Engineer: The target is a bacterial ParE-like toxin domain protein from a type II toxin-antitoxin system: MYEIRFTGAAGKYLKKVKEKGLRKAFQSALEEISSDPYIGELKTGDLAGVYCYNVYYSQTNYELAYKIYEEDGQMAVVILAGTRENFYNELKRYMK

The starting design is a 63-residue minibinder: DKAIEARANDLLTDTFFTLLANFMKGIEEEEEEEEEEEAEHRYFSFNFKKTKNLLLRILRALQ

Co-folded model of the target and the binder:
């Protein structure tokens, strides 16, 4: 079981989510990641070490990008949340 | 049991997003400054399973 932490960027996006169904979809995804964060897709290249978990809701693909830490207890840090259109470019900014 | 689980899930969602919104209100100025840098070690933390289990325990005690 992993504790979930959120960066300011991830929190900023999630704060804007107001639709009840979408909120529940993100919550369900976060519970899945907390249970086993290795279910996400491990990225390579510029995004090496980052996991992405896809959340499909109401015909839109949303993504959660996070890193896994095993050192002092089990923790997953969600770096960014958003939709696919600008997600990759925005994520690269935080990885620089 | 099903009604209690559904209510716990609703409360969990409300709790998470309310606490997140409050946390974000306090750091919005700093986040604007940090968009040019890597994020500092200022994190919002939330334990979904612990909180859900607590909510379930409370709701069951009220029956």

Where does it sit?

Analyst: Its first helix lies against the target's helices, around L14, K15 and Q27. A short binder strand pairs with target I4 and F6, and the binder's third helix reaches target M1 and E31. All structures and binding effects here are computed rather than measured, and may be mistaken.

Engineer: What happens with D10->L and F44->I? Binder D10 forms a salt bridge with target K24, while F44 meets target F6 through both packing and a backbone hydrogen bond.

Analyst: This mutant is predicted to bind worse, so the starting design remains the baseline. It has no reliable placement on the target. Losing either the charge pair or the aromatic ring could be responsible.

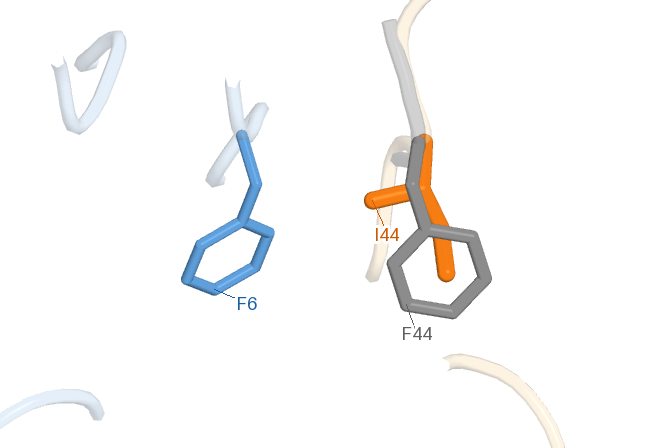
Binder F44->I beside target F6, with the old side chain gray, the new one orange and the target blue. The close-ups each come from a single predicted structure, whose polar contacts are dashed; only those that persist from model to model count as bonds in the text.

Engineer: And F44->A, at that same contact with target F6, together with E38->V, where the binder has no stable contact?

Analyst: The pair is computed to be strongly unfavorable, and its pose is uncertain. Alanine can still make backbone hydrogen bonds, so the missing ring is a plausible cause, though it isn't isolated.

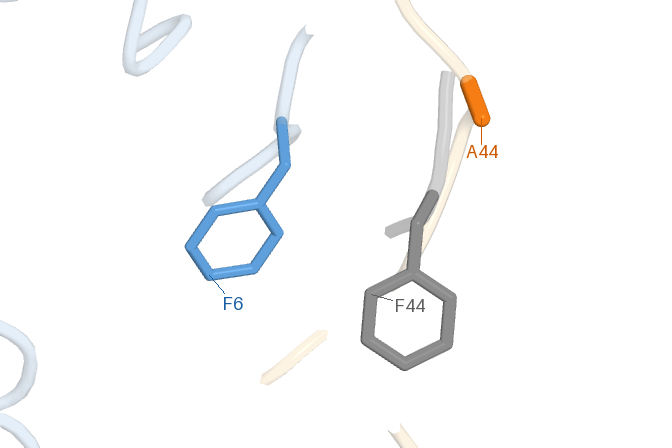
Binder F44->A beside target F6.

Engineer: What about M24->A and K49->A? Binder M24 lies against target G8, G11, K12 and K15. Binder K49 touches target M1 and hydrogen-bonds to S35.

Analyst: That is a far better predicted binder, and it becomes the baseline. A24 retains target G11, K12 and K15, and A49 retains M1. Binder L20 gains target F6 and K15, and binder A21 also reaches K15. A small side chain facing glycine may let the helices settle together, but either substitution could contribute.

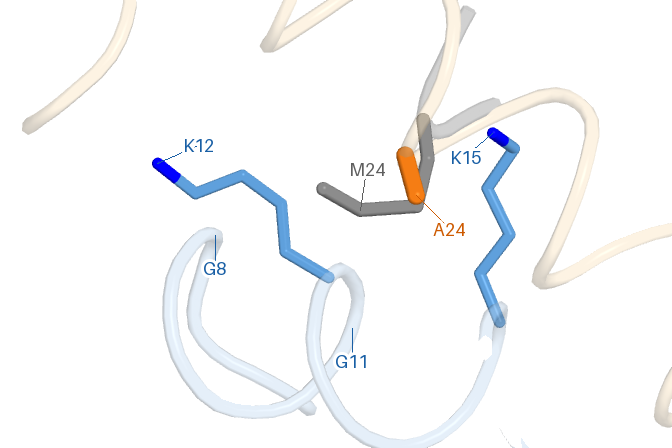
Binder M24->A with target G8, G11, K12 and K15.

Engineer: Consider T13->S, T15->V, A24->V and K25->D. Binder T13 touches target R23 and hydrogen-bonds to Q27, T15 has no regular partner, A24 faces the target's G11 patch, and K25 grazes target K15.

Analyst: The mutant is about level by the score, so the baseline stays. V24 keeps alanine's partners and D25 forms a salt bridge with target K15. However, S13 keeps only a backbone hydrogen bond to target Q27, and binder L20 and I27 lose some packing. Gains and losses may cancel.

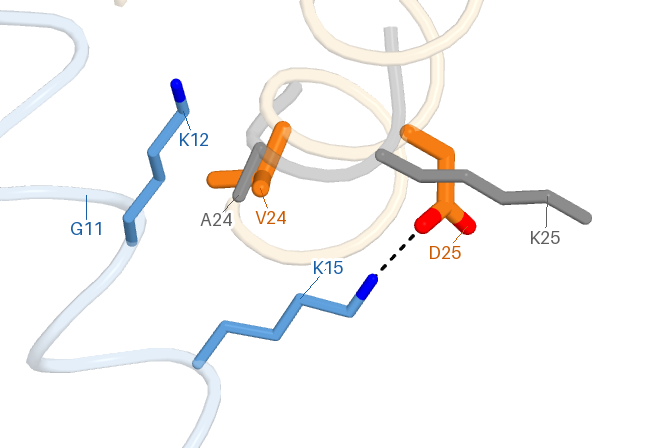
Binder A24->V and K25->D with target G11, K12 and K15.

Engineer: What does L54->A do alone? That leucine in the binder's third helix has no lasting target contact.

Analyst: Predicted binding is essentially unchanged, and the substitution isn't kept. Alanine makes no stable contact either, suggesting that this position contributes little to the interface.

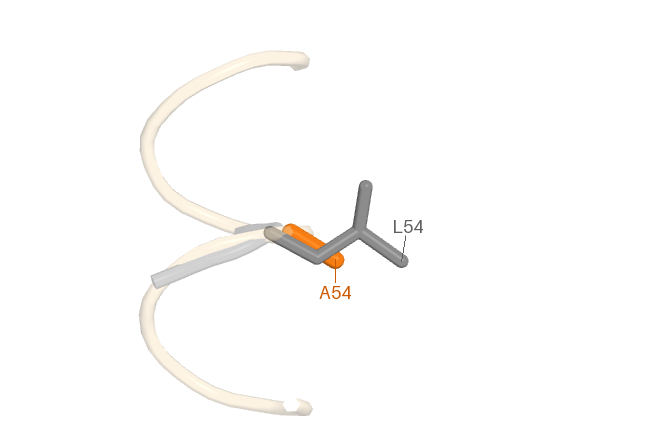
Binder L54->A, with no target residue near enough to show.

Engineer: Suppose L54->A comes with R42->L, Y43->L and K52->R. In the binder's loop, R42 brushes target F6 and G8, and Y43 rests on target R5, T7 and V77. Binder K52 pairs with target E31.

Analyst: The set is computed to be roughly neutral, leaving the baseline in place. L42 remains peripheral, L43 loses target V77, and R52 preserves the salt bridge. Binder N9 gains a hydrogen bond to target Q27, perhaps offsetting packing lost at binder A21 and A24.

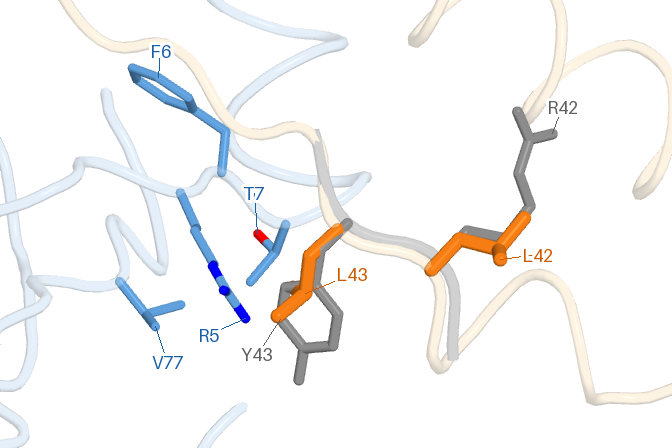
Binder Y43->L and R42->L with target R5, F6, T7 and V77.

Engineer: How about A24->L and A49->S? The first alanine touches target G11, K12 and K15, and the second touches target M1.

Analyst: These are expected to hurt a great deal. Both positions keep their partners, but binder L20 loses target F6 and K15, and binder T13 loses its backbone hydrogen bond to Q27, despite some new packing elsewhere. Leucine may wedge the helices apart, although the serine could share the blame.

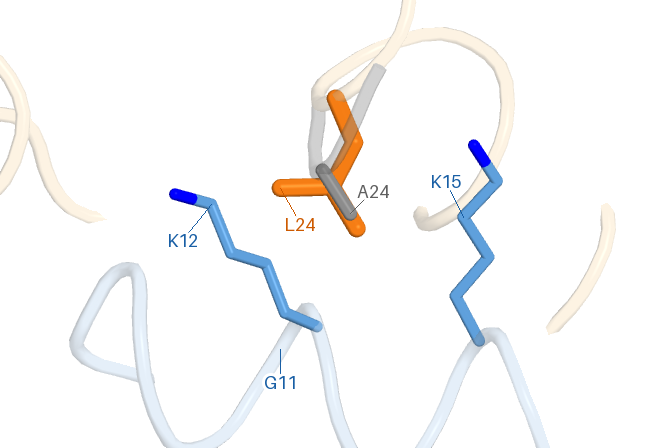
Binder A24->L with target G11, K12 and K15.

Engineer: Take L20->V, Y43->L, N47->Q and K52->R. Binder L20 touches target F6, G11, L14 and K15, while N47 has no consistent partner. Y43 and K52 have the contacts described earlier.

Analyst: This mutant is predicted to bind better, and all four substitutions enter the baseline. V20 touches only target L14, but binder F16 and F17 gain L14 too, and F17 reaches target V17. Q47 grazes target E3, L43 loses V77, and R52 keeps its salt bridge. The smaller valine may make room for the phenylalanines, though its effect isn't separated from the rest.

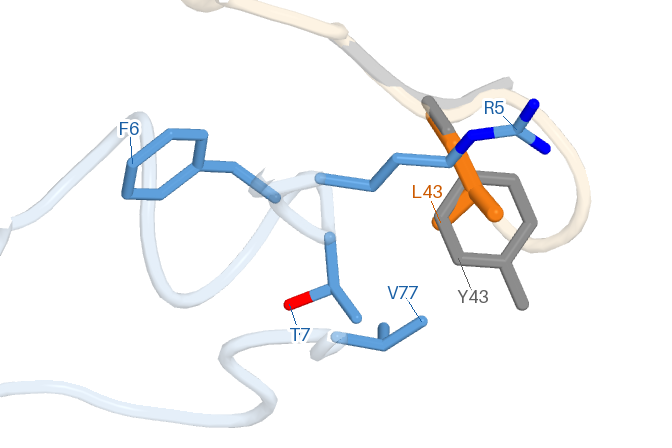
Binder Y43->L with target R5, F6, T7 and V77.

Engineer: And E30->L, at a position in the binder's first helix without a persistent target contact?

Analyst: It is superior by the score and joins the baseline. Binder L30 has no persistent contact either, so the contacts don't explain the gain.

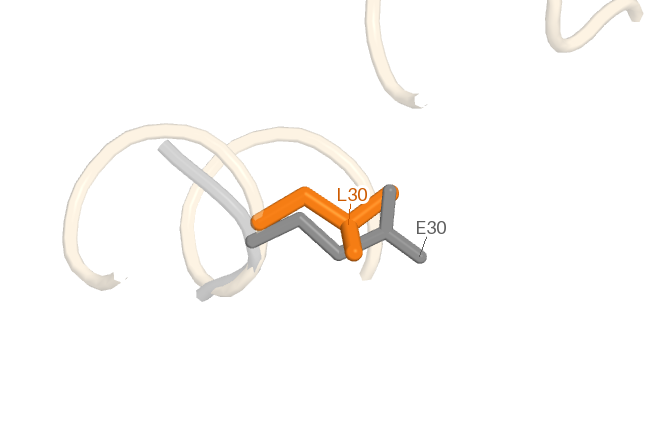
Binder E30->L, with no target residue close enough to draw.

Engineer: What if L43->Y restores the loop's tyrosine? The leucine currently touches target R5 and T7.

Analyst: It is expected to make little difference, so leucine stays. Tyrosine recovers target V77, and binder I27 regains target K12. Those extra contacts apparently add little, and either side chain seems adequate here.

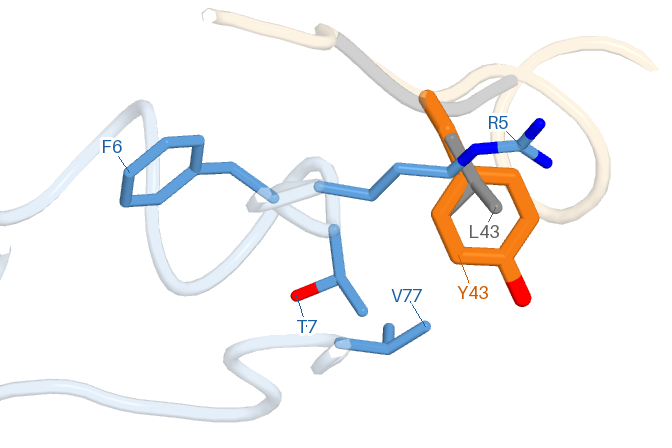
Binder L43->Y with target R5, F6, T7 and V77.

Engineer: How do D14->G, L43->F, S45->A and A49->G fare? Binder D14 forms a salt bridge with target K20, L43 rests on R5 and T7, S45 hydrogen-bonds to target E3 and R5, and A49 touches M1.

Analyst: They give a much poorer predicted binder, with no dependable pose. The substitutions remove a charge and a hydrogen-bonding hydroxyl, and put flexible glycines into two helices. Any of these could matter.

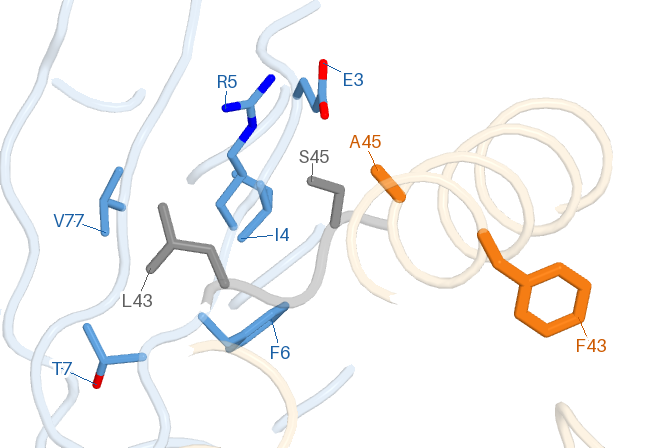
Binder L43->F and S45->A, overlaid on the baseline pose, with target E3, I4, R5, F6, T7 and V77.

Engineer: What about E31->G and F44->H? The binder's E31 forms a salt bridge with target K12, and F44 is the strand residue paired with target F6.

Analyst: The mutant is far inferior by the score. H44 keeps the backbone bond and packing, but the salt bridge disappears, binder A21 loses target K15, and binder F23 and A24 lose target G11. Glycine may loosen the helix, and the more polar histidine may suit target F6 less well.

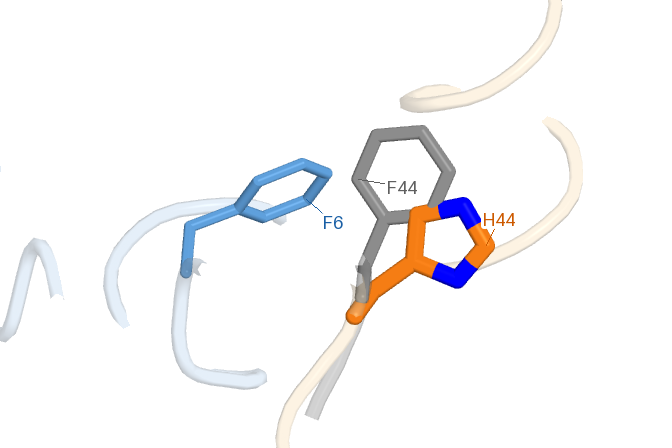
Binder F44->H beside target F6.

Engineer: Binder A21 sits against target K15. What does A21->Y do?

Analyst: It is predicted to bind far worse. The pose shifts and the tyrosine finds no stable partner. Binder F16, F17 and A24 lose target L14, V17 and G11, respectively. As this is a single substitution, it suggests that a large ring doesn't fit here with the helix in its previous position.

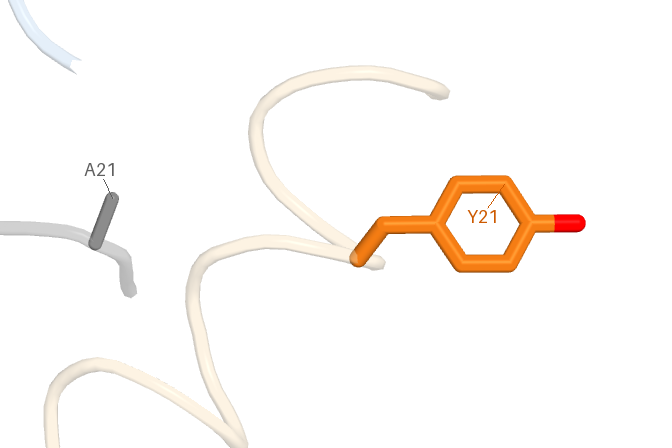
Binder A21->Y, with the old binder overlaid on the new pose and no target residue near enough to show.

Engineer: Consider D10->Y, L12->N, S45->Y and A49->Y. On the target, D10 pairs with K24, L12 touches Q27, S45 hydrogen-bonds to E3 and R5, and A49 meets M1.

Analyst: Together they are computed to be highly unfavorable. No trustworthy pose emerges, so the new contacts are unknown. Three bulky tyrosines could crowd the interface while disrupting its polar pairings, but no single cause can be assigned.

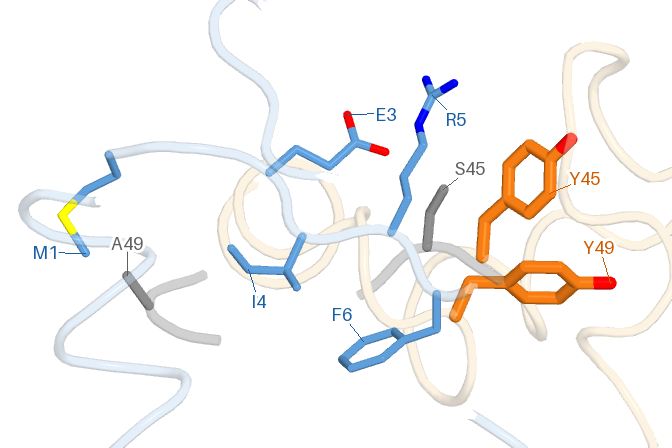
Binder S45->Y and A49->Y, overlaid on the baseline pose, with target M1, E3, I4, R5 and F6.

Engineer: And T13->W with F46->W? Binder T13 touches target R23 and hydrogen-bonds to Q27, while binder F46 pairs its backbone with target I4.

Analyst: This pair is expected to hurt badly, and the binder can't be placed with confidence. Tryptophan may simply be too large at one or both positions.

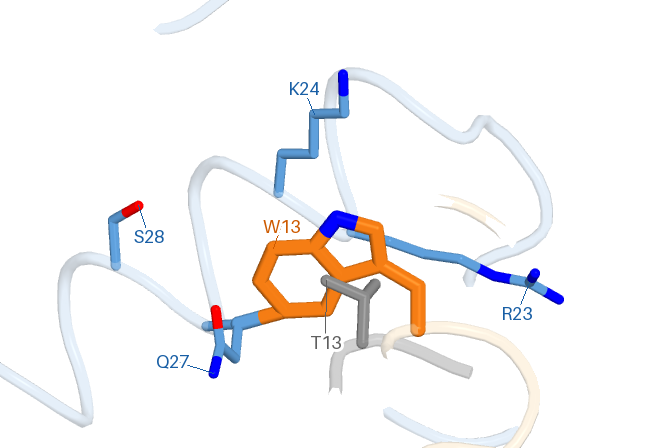
Binder T13->W with target R23, K24, Q27 and S28.

Engineer: What about T13->I alone, at those same contacts with target R23 and Q27?

Analyst: Predicted binding is about the same, and threonine stays. Isoleucine lies against target K24 and Q27 without the hydrogen bonds, and binder D10 loses its salt bridge to K24. The new packing may compensate for those polar contacts.

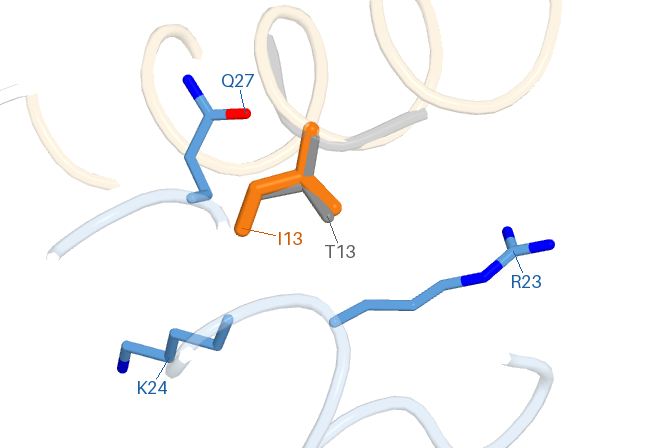
Binder T13->I with target R23, K24 and Q27.

Engineer: Binder R42 lightly touches target F6, T7 and G8. How does R42->K compare?

Analyst: It roughly ties by the score and isn't adopted. Lysine skims the same residues, while binder F23 loses target G11. Exchanging positive side chains at the interface's edge probably changes little.

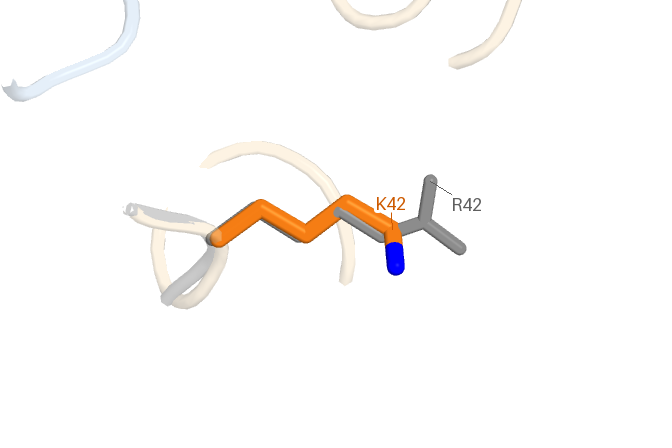
Binder R42->K, with no target residue close enough to draw.

Engineer: What of E28->R and S45->Q? Binder E28 touches target K12 and forms a salt bridge with K15. Binder S45 hydrogen-bonds to target E3 and R5.

Analyst: The combination is computed to be about neutral, so the baseline holds. R28 loses the salt bridge and puts a positive charge near target K12. Q45 loses target E3 but both hydrogen-bonds to and lies along R5, which might balance that cost.

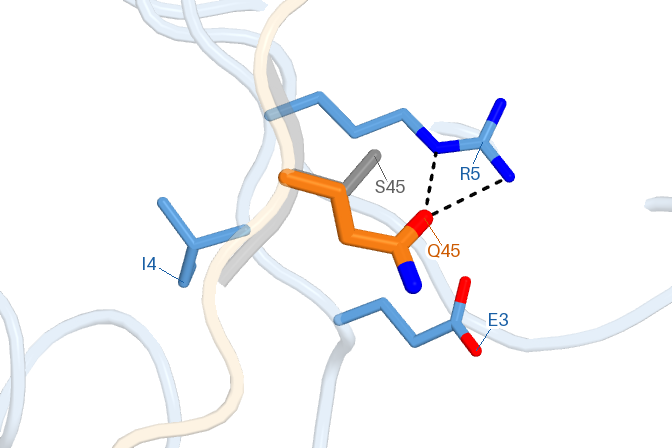
Binder S45->Q with target E3, I4 and R5.

Engineer: Which design comes out best overall?

Analyst: The one carrying L20->V, M24->A, E30->L, Y43->L, N47->Q, K49->A and K52->R. It is predicted to bind far better than the start, with a confidently modelled interface: DKAIEARANDLLTDTFFTLVANFAKGIEELEEEEEEEEAEHRLFSFQFAKTRNLLLRILRALQ

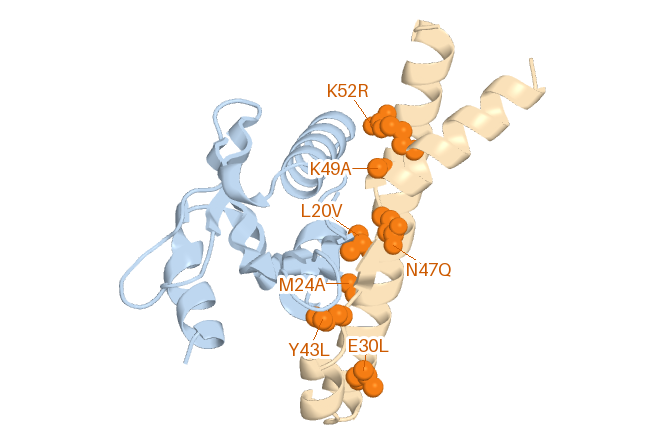
The final complex, with the target pale blue, the binder pale orange and side chains that differ from the start as orange spheres.

Engineer: So what does this target want from a binder?

Analyst: The predictions favor a hydrophobic center beside a paired strand. Binder F16, F17 and V20 gather around target L14, while F48 covers target I4, F6 and L30. Binder F44 and F46 make backbone bonds to target F6 and I4. Phenylalanine is the safest choice at 44, since every mutant replacing it is a poorer predicted binder, although each carries another substitution.

Where the binder helix crosses target G11 and K15, the predictions favor small side chains: alanine at 21, and alanine or possibly valine at 24. The best design also has alanine at 49 and leucine at 30, the latter for no evident interface reason.

Around the rim, binder D10, D14, E28 and E31 pair with target lysines, and R52 pairs with target E31, though not every salt bridge appears essential. Binder position 13 accepts threonine or isoleucine, 43 accepts leucine or tyrosine, and 45 seems suited to a polar group that reaches target R5. The predictions argue against a large ring at binder 21 and, less directly, against leucine at 24, glycines in the helices, and bulky aromatics at 13, 45 or 49.